Q: The target is a bacterial CoA-binding domain-containing protein: MSDARPKVAVVGASLDRSKFGNKAVRAFVDQGWEVFPVHPKLTEIEGLRAYPNLAAIPETHLERVSLYVPPEIGIGVLDQIAAKQVDEIWLNPGTESPALLERAEALGLNVIQACSILAIGEHPGKY

The starting design is a 79-residue minibinder: MTIREIFRDARRRVRRIRVSRRLLRLALRQLVRASRSLERSARRSGRGEAHYARIARNIADFHVSDLEAGGPDVDEPYR

Backbone model:
């Protein structure tokens, strides 16, 4: 299908353009991804509809979920991820903890500990 | 090059750059974490080695060039 762009949820998306949760939204859009910003209260980020949680996203399959939340919050997100079909979970620097990684392993999740902006060939300094 | 070789080369290159011990340790830690998780994903996922090797190249090259420029670490967590 001509509309099969890769899909990414950015958990911890932000209105603050100096934060990586905002830079990631803009970088993924620039690279042609369908982007689903996730924030508990905001309904729009960078001109895109934002969702209060992963369950609210009307997609069963996501190529990536990129986390920009503290590990205390991120642990709860892992259970939501397991309920969808997610190919890769990106733990950006500072979002991981031993407890979070242990839970992700128990859930059988495909976790990558690296910057998701770099992963798509973008440079964070550009944003 | 394999994912492991890409990151081994990057770690060797960053050790030759004259930056603070703090920045060097941070860069090395991030390269190790990326290498381990990408190698694991390449073994366990259906996407294959080539997919993750391209990602590894992007990450490795950034860390080398960022330190060569003397730039700050760009990996600040969401707060």
């Amino acid at each position: 299908m001509s509309d099969a762009r890769p899909k990414v949820a950015v958990v911890g998306a932000s209105l603050d353009r100096s934060k990586f949760g905002n830079k990631a939204v803009r970088a993924f859009v620039d690279q042609g991804w369908e982007v689903f910003p996730v924030h508990p209260k905001l309904t729009e980020i960078e001109g895109l509809r934002a969702y209060p949680n992963l369950a609210a996203i009307p997609e069963t399959h996501l190529e990536r979920v990129s986390l920009y939340v503290p590990p205390e919050i991120g642990i709860g997100v892992l259970d939501q991820i397991a309920a969808k079909q997610v190919d890769e979970i990106w733990l950006n620097p500072g979002t991981e903890s031993p407890a979070l990684l242990e839970r992700a392993e128990a859930l059988g999740l495909n976790v990558i500990q690296a910057c998701s902006i770099l992963a798509i060939g973008e440079h964070p300094g550009k944003y | 090059m394999t994912i492991r070789e890409i990151f081994r080369d990057a770690r060797r290159r960053v050790r030759r750059i004259r930056v603070s011990r703090r920045l060097l340790r941070l860069a090395l830690r991030q390269l190790v974490r990326a290498s381990r998780s990408l190698e694991r994903s390449a073994r366990r996922s259906g996407r294959g080695e080539a997919h993750y090797a391209r990602i590894a190249r992007n990450i490795a090259d950034f860390h080398v060039s960022d330190l060569e420029a003397g730039g700050p670490d760009v990996d600040e967590p969401y707060r």

How does it sit on the target?

A: All structures and outcomes here are computed, so they are plausible predictions that no measurement has confirmed. The binder docks through helices 2 and 3. Its Ser37, Leu38 and Ser41 gather around target Ile112, with Ser37 hydrogen-bonding to the target's Gln113 backbone. Binder Ile55, Ile59 and Phe62 cover a largely hydrophobic patch including target Trp90, Leu118 and Pro124. Binder arginines pair with target Glu88, Glu96 and Glu105.

Q: What does Asp75Asn do to the binder?

A: It is predicted to boost binding and enters the parent sequence, the best design so far. Neither residue at this helix 4 position touches the target steadily, so contacts don't explain the gain.

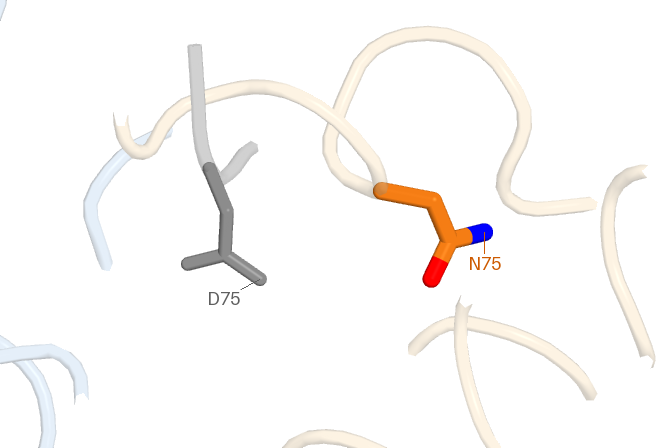
Asp75Asn, with no target residue near enough to draw; close-ups show old side chains gray, new ones orange and target residues blue. Dashes in these pictures mark polar contacts in a single prediction; the text follows the consensus of the predictions, so the two can differ.

Q: What about Ser37Asn/Ile55Tyr?

A: Predicted binding diminishes sharply, and the mutant has no reliable docked position. Tyrosine might crowd the spot where Ile55 meets target Trp90 and Ala119, but either mutation could be responsible.

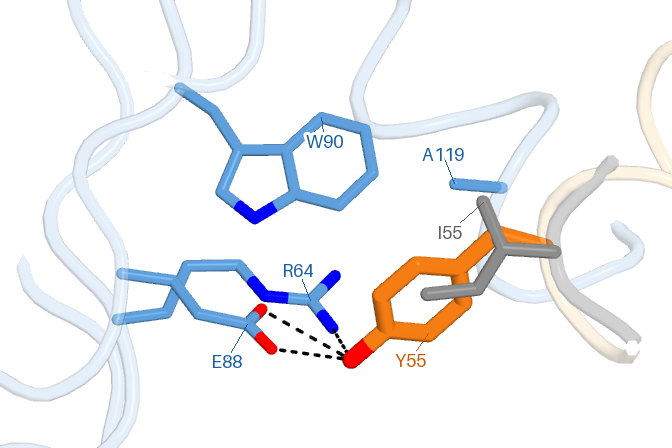
Ile55Tyr with target Arg64, Glu88, Trp90 and Ala119.

Q: And Ser37Glu/His51Asn?

A: This pair is also expected to diminish binding greatly, leaving the binder's placement uncertain. It puts two hydrogen bonds at risk together: Ser37 to the target's Gln113 backbone, and His51 to target Glu88.

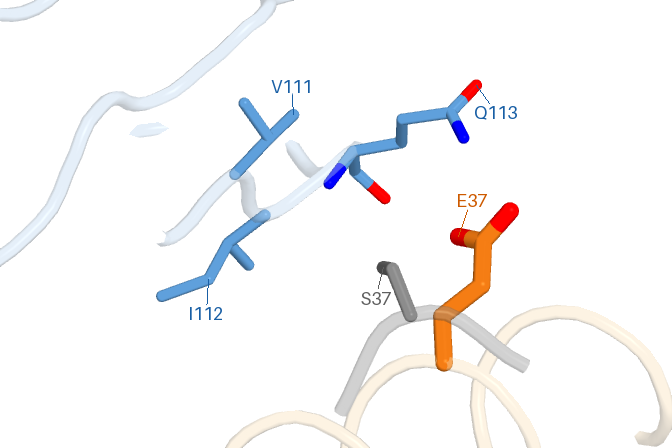
Ser37Glu beside target Val111, Ile112 and Gln113.

Q: How does Ser37Asn fare alone?

A: It is predicted to diminish binding severely. Asparagine rests against target Gln113 but gives up serine's backbone hydrogen bond and contact with target Ile112. Binder Leu38 also leaves Ile112, and Ser41 loses its bond to target Asn110, suggesting that helix 2 seats less well.

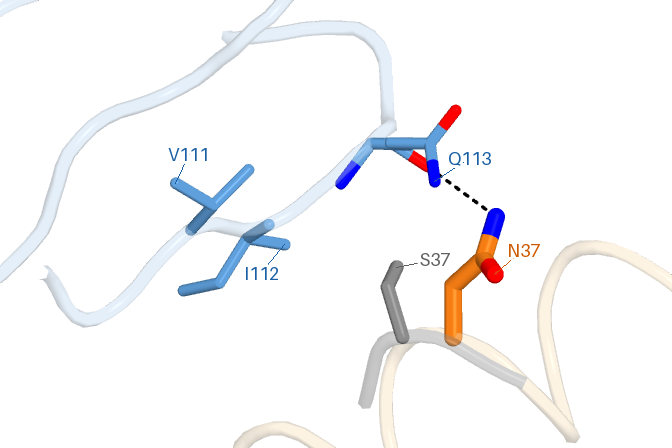
Ser37Asn beside target Val111, Ile112 and Gln113.

Q: What happens with Arg40His/Arg79Gly?

A: Modelled binding diminishes. Arg40 on helix 2 forms a salt bridge with target Glu105, which the shorter, mostly neutral histidine only grazes. Glycine removes the terminal arginine's faint contact with target Phe20. The two effects can't be separated.

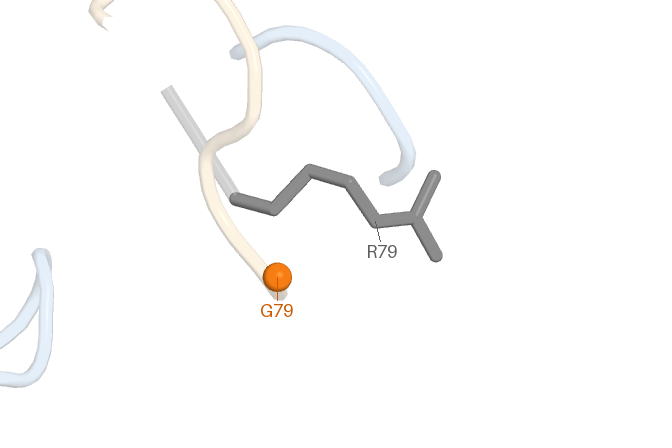
Arg79Gly, with no target residue close enough to show.

Q: And Asp73Tyr/Glu76Val?

A: Together they are predicted to boost binding, and both join the parent sequence. The old helix 4 acids hardly engage the target. Both replacements lie against target Phe20, and Tyr73 also meets target Pro124 and hydrogen-bonds to the Gly125 backbone. This nonpolar surface probably suits them better than it suits charges.

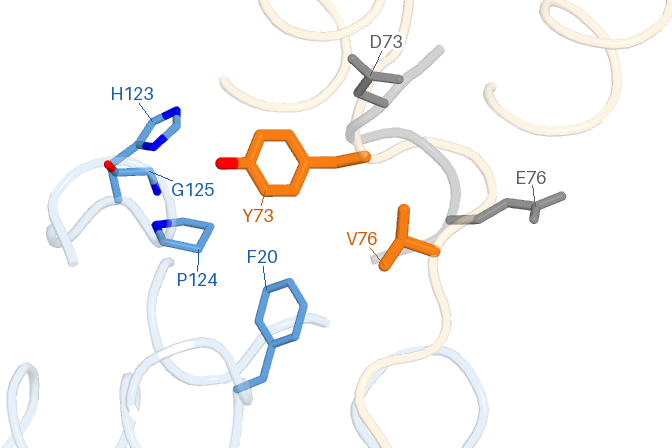
Asp73Tyr/Glu76Val with target Phe20, His123, Pro124 and Gly125.

Q: What does Asn58Ile do?

A: Predicted binding stays about level, so Asn58 remains. This helix 3 position trades a hydrogen bond to the target's Leu118 backbone for nonpolar contact with the same residue, apparently an even exchange.

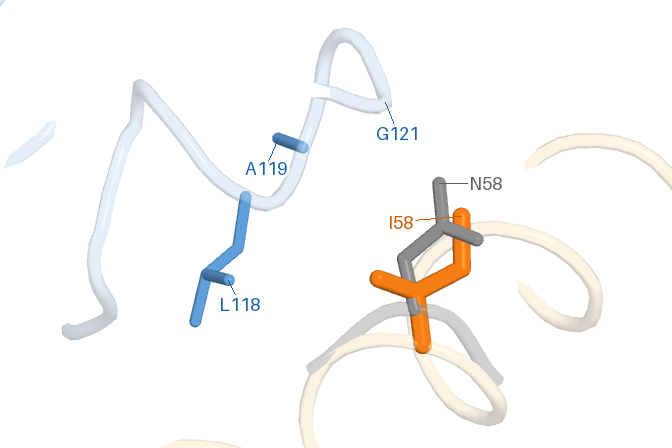
Asn58Ile near target Leu118, Ala119 and Gly121.

Q: How about Ser37Leu/Tyr78Thr?

A: The mutant is predicted to diminish binding greatly. Leucine cannot make serine's hydrogen bond. On helix 4, Tyr78 nestles among target Phe20, Tyr68, Asn92, Pro93 and Cys115, whereas the small threonine makes no lasting contact. Both losses may matter.

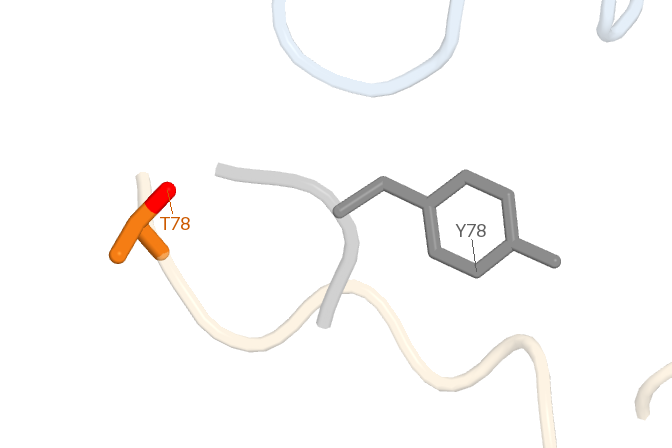
Tyr78Thr, with no target residue within drawing distance.

Q: And Arg44Asn?

A: Little change in binding is expected, and Arg44 stays. Asparagine drops this helix 2 residue's salt bridge with target Glu105 and its bond to the target's Leu109 backbone. Binder Tyr52 gains a hydrogen bond to target Asn110, which may compensate.

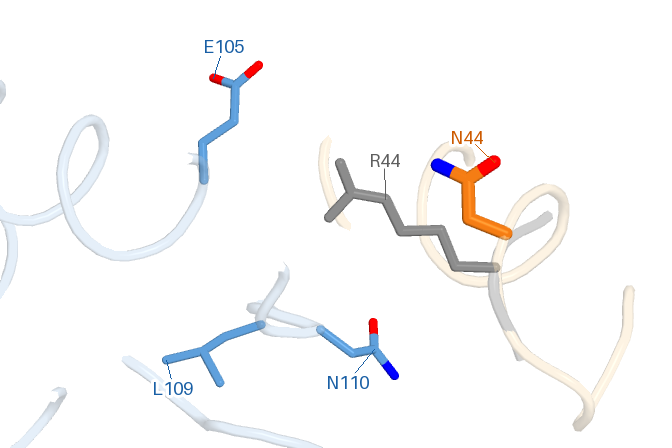
Arg44Asn with target Glu105, Leu109 and Asn110.

Q: What comes of Ser41Tyr?

A: Computed binding is essentially unchanged, so serine is retained. Tyrosine still touches target Ile112 and swaps a hydrogen bond to target Asn110 for bonds to the Asp87 and Glu88 backbone. The ring seems to fit, though binder Arg44 loses its salt bridge.

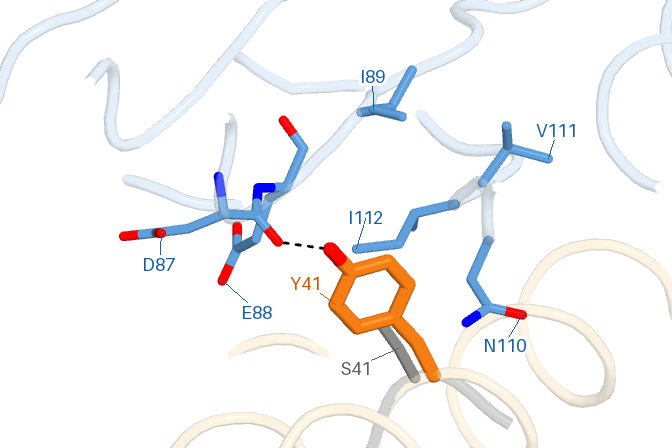
Ser41Tyr among target Asp87, Glu88, Asn110 and Ile112.

Q: And Gln30Arg/Arg40Glu?

A: The pair leaves predicted binding much the same and isn't kept. Arg30 leans on target Pro93, which glutamine only brushes. Arg40 has no stable target contact in this parent sequence, nor does Glu40, which may explain why reversing the charge is tolerated.

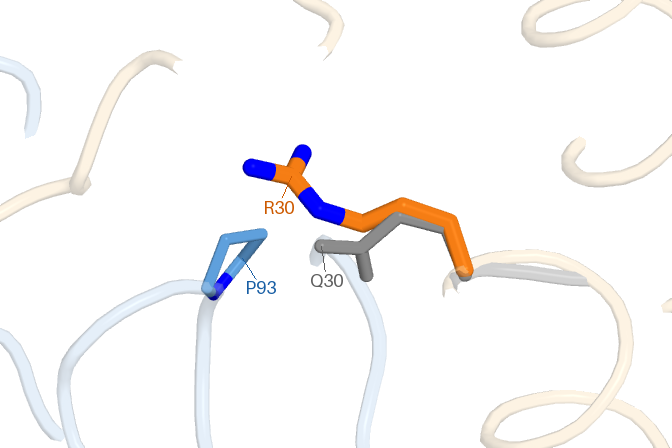
Gln30Arg beside target Pro93.

Q: What does Ile59Met do?

A: It is predicted to diminish binding sharply. From helix 3, isoleucine contacts target Trp90, Ala114 and Leu118. Methionine misses Trp90, while binder Leu38 and Val76 lose their hold on target Ile112 and Phe20, respectively. A flexible chain may seat less well here than a compact, branched one.

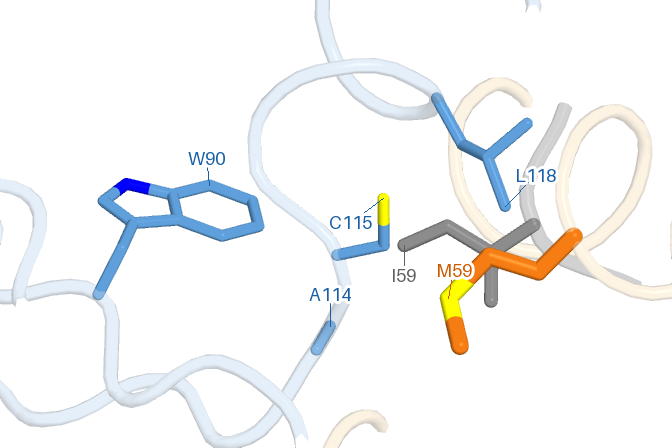
Ile59Met with target Trp90, Ala114, Cys115 and Leu118.

Q: How about Tyr52Met/Tyr73Thr?

A: Binding is expected to diminish. Methionine loses Tyr52's hydrogen bond and packing with target Glu88. Thr73 still touches target Phe20 and Pro124 but no longer bonds to the Gly125 backbone. Neither tyrosine's contribution is isolated.

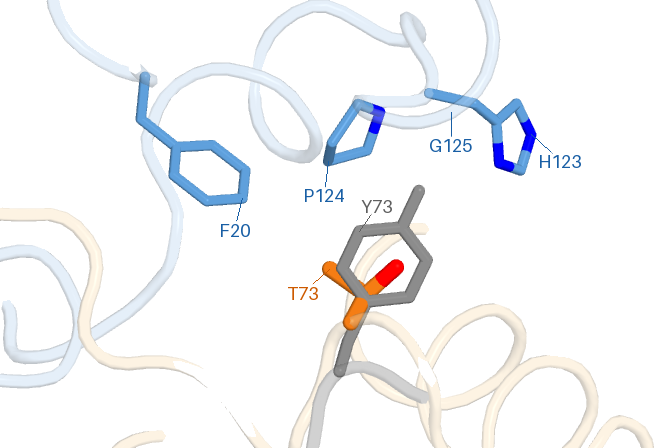
Tyr73Thr with target Phe20, His123, Pro124 and Gly125.

Q: And Asn75Asp/Pro77Leu?

A: This mutant is predicted to boost binding and becomes the parent sequence. Position 75 returns to aspartate, still without steady contact. Pro77 only skims the target, whereas leucine settles against target Phe20 and Cys115. That hydrophobic contact is a plausible cause, though Pro77Leu never appears alone.

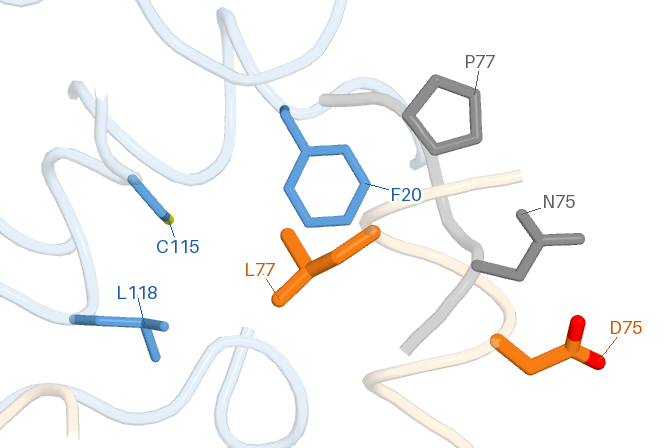
Asn75Asp/Pro77Leu with target Phe20, Cys115 and Leu118.

Q: What happens with Ser37Met/Ile59Trp?

A: Computed binding diminishes drastically, and no trustworthy bound arrangement emerges. Both mutations add bulk in the core of the interface, where Ser37 meets target Ile112 and Ile59 meets target Leu118, so crowding at either is possible.

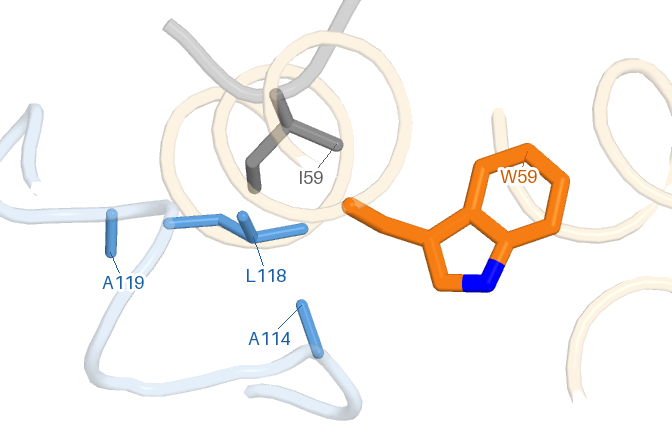
Ile59Trp overlaid on the parent's pose, with target Ala114, Leu118 and Ala119.

Q: And Val76Ile?

A: No real change in binding is predicted, and valine stays. Both branched side chains rest on target Phe20, and the extra carbon appears to add nothing.

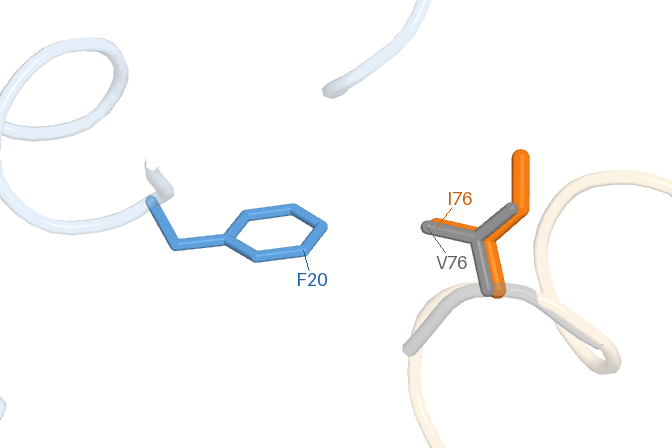
Val76Ile beside target Phe20.

Q: What about Ile59Tyr?

A: It is predicted to diminish binding. Tyrosine keeps the contact with target Leu118 and adds Ala114, so contacts alone don't explain the loss. As with methionine, shape may be the problem.

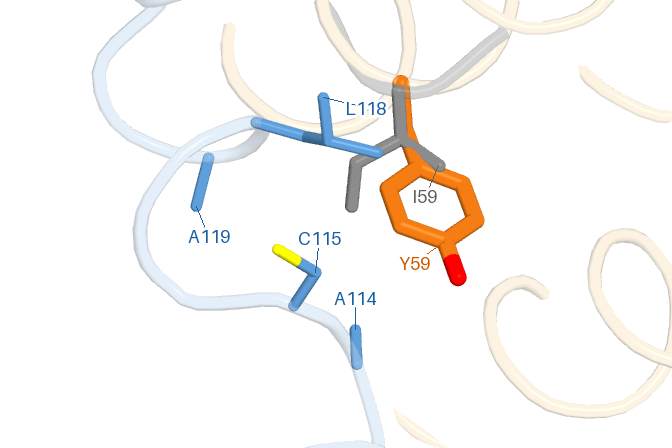
Ile59Tyr among target Ala114, Cys115, Leu118 and Ala119.

Q: How does Ser37Asp fare?

A: Modelled binding holds roughly steady, and serine is kept. Aspartate preserves the contact with target Ile112 and the Gln113 backbone bond, although binder Arg47 loses its salt bridge to target Glu88. The similarly sized asparagine loses both of serine's interactions, so keeping them seems to matter more than size alone.

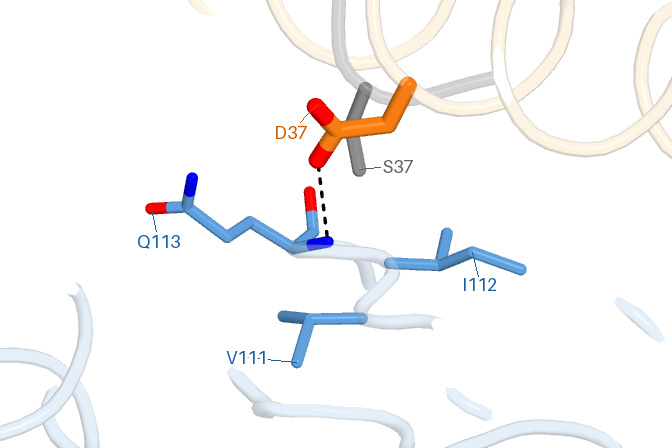
Ser37Asp beside target Val111, Ile112 and Gln113.

Q: Which design comes out best overall?

A: The one carrying Asp73Tyr/Glu76Val/Pro77Leu, which together are predicted to boost binding greatly over the start, with a confidently modelled interface: MTIREIFRDARRRVRRIRVSRRLLRLALRQLVRASRSLERSARRSGRGEAHYARIARNIADFHVSDLEAGGPYVDVLYR

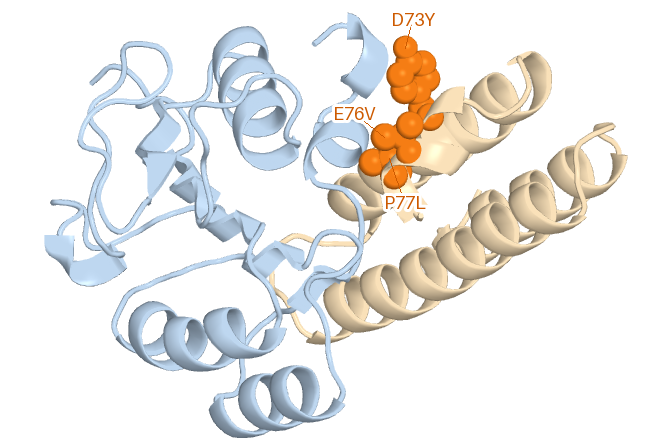
The final complex, with the target pale blue, the binder pale orange and side chains that differ from the start as orange spheres.

Q: So what does this target want from a binder?

A: The predictions favor serine or aspartate at binder position 37, touching target Ile112 and bonding to the Gln113 backbone, and isoleucine at 59, against target Leu118. On helix 4, they favor aromatic or hydrophobic side chains at 73, 76 and 77, covering the surface around target Phe20, Cys115 and Pro124. Binder Tyr52 and Tyr78 look worth keeping, as do His51 and Ile55, though that evidence comes only from paired mutations.

Binder positions 30, 41, 44 and 58 tolerate the replacements tried, without predicted gain. The changes to avoid are asparagine at 37, probably longer side chains there too, and methionine or aromatic rings at 59.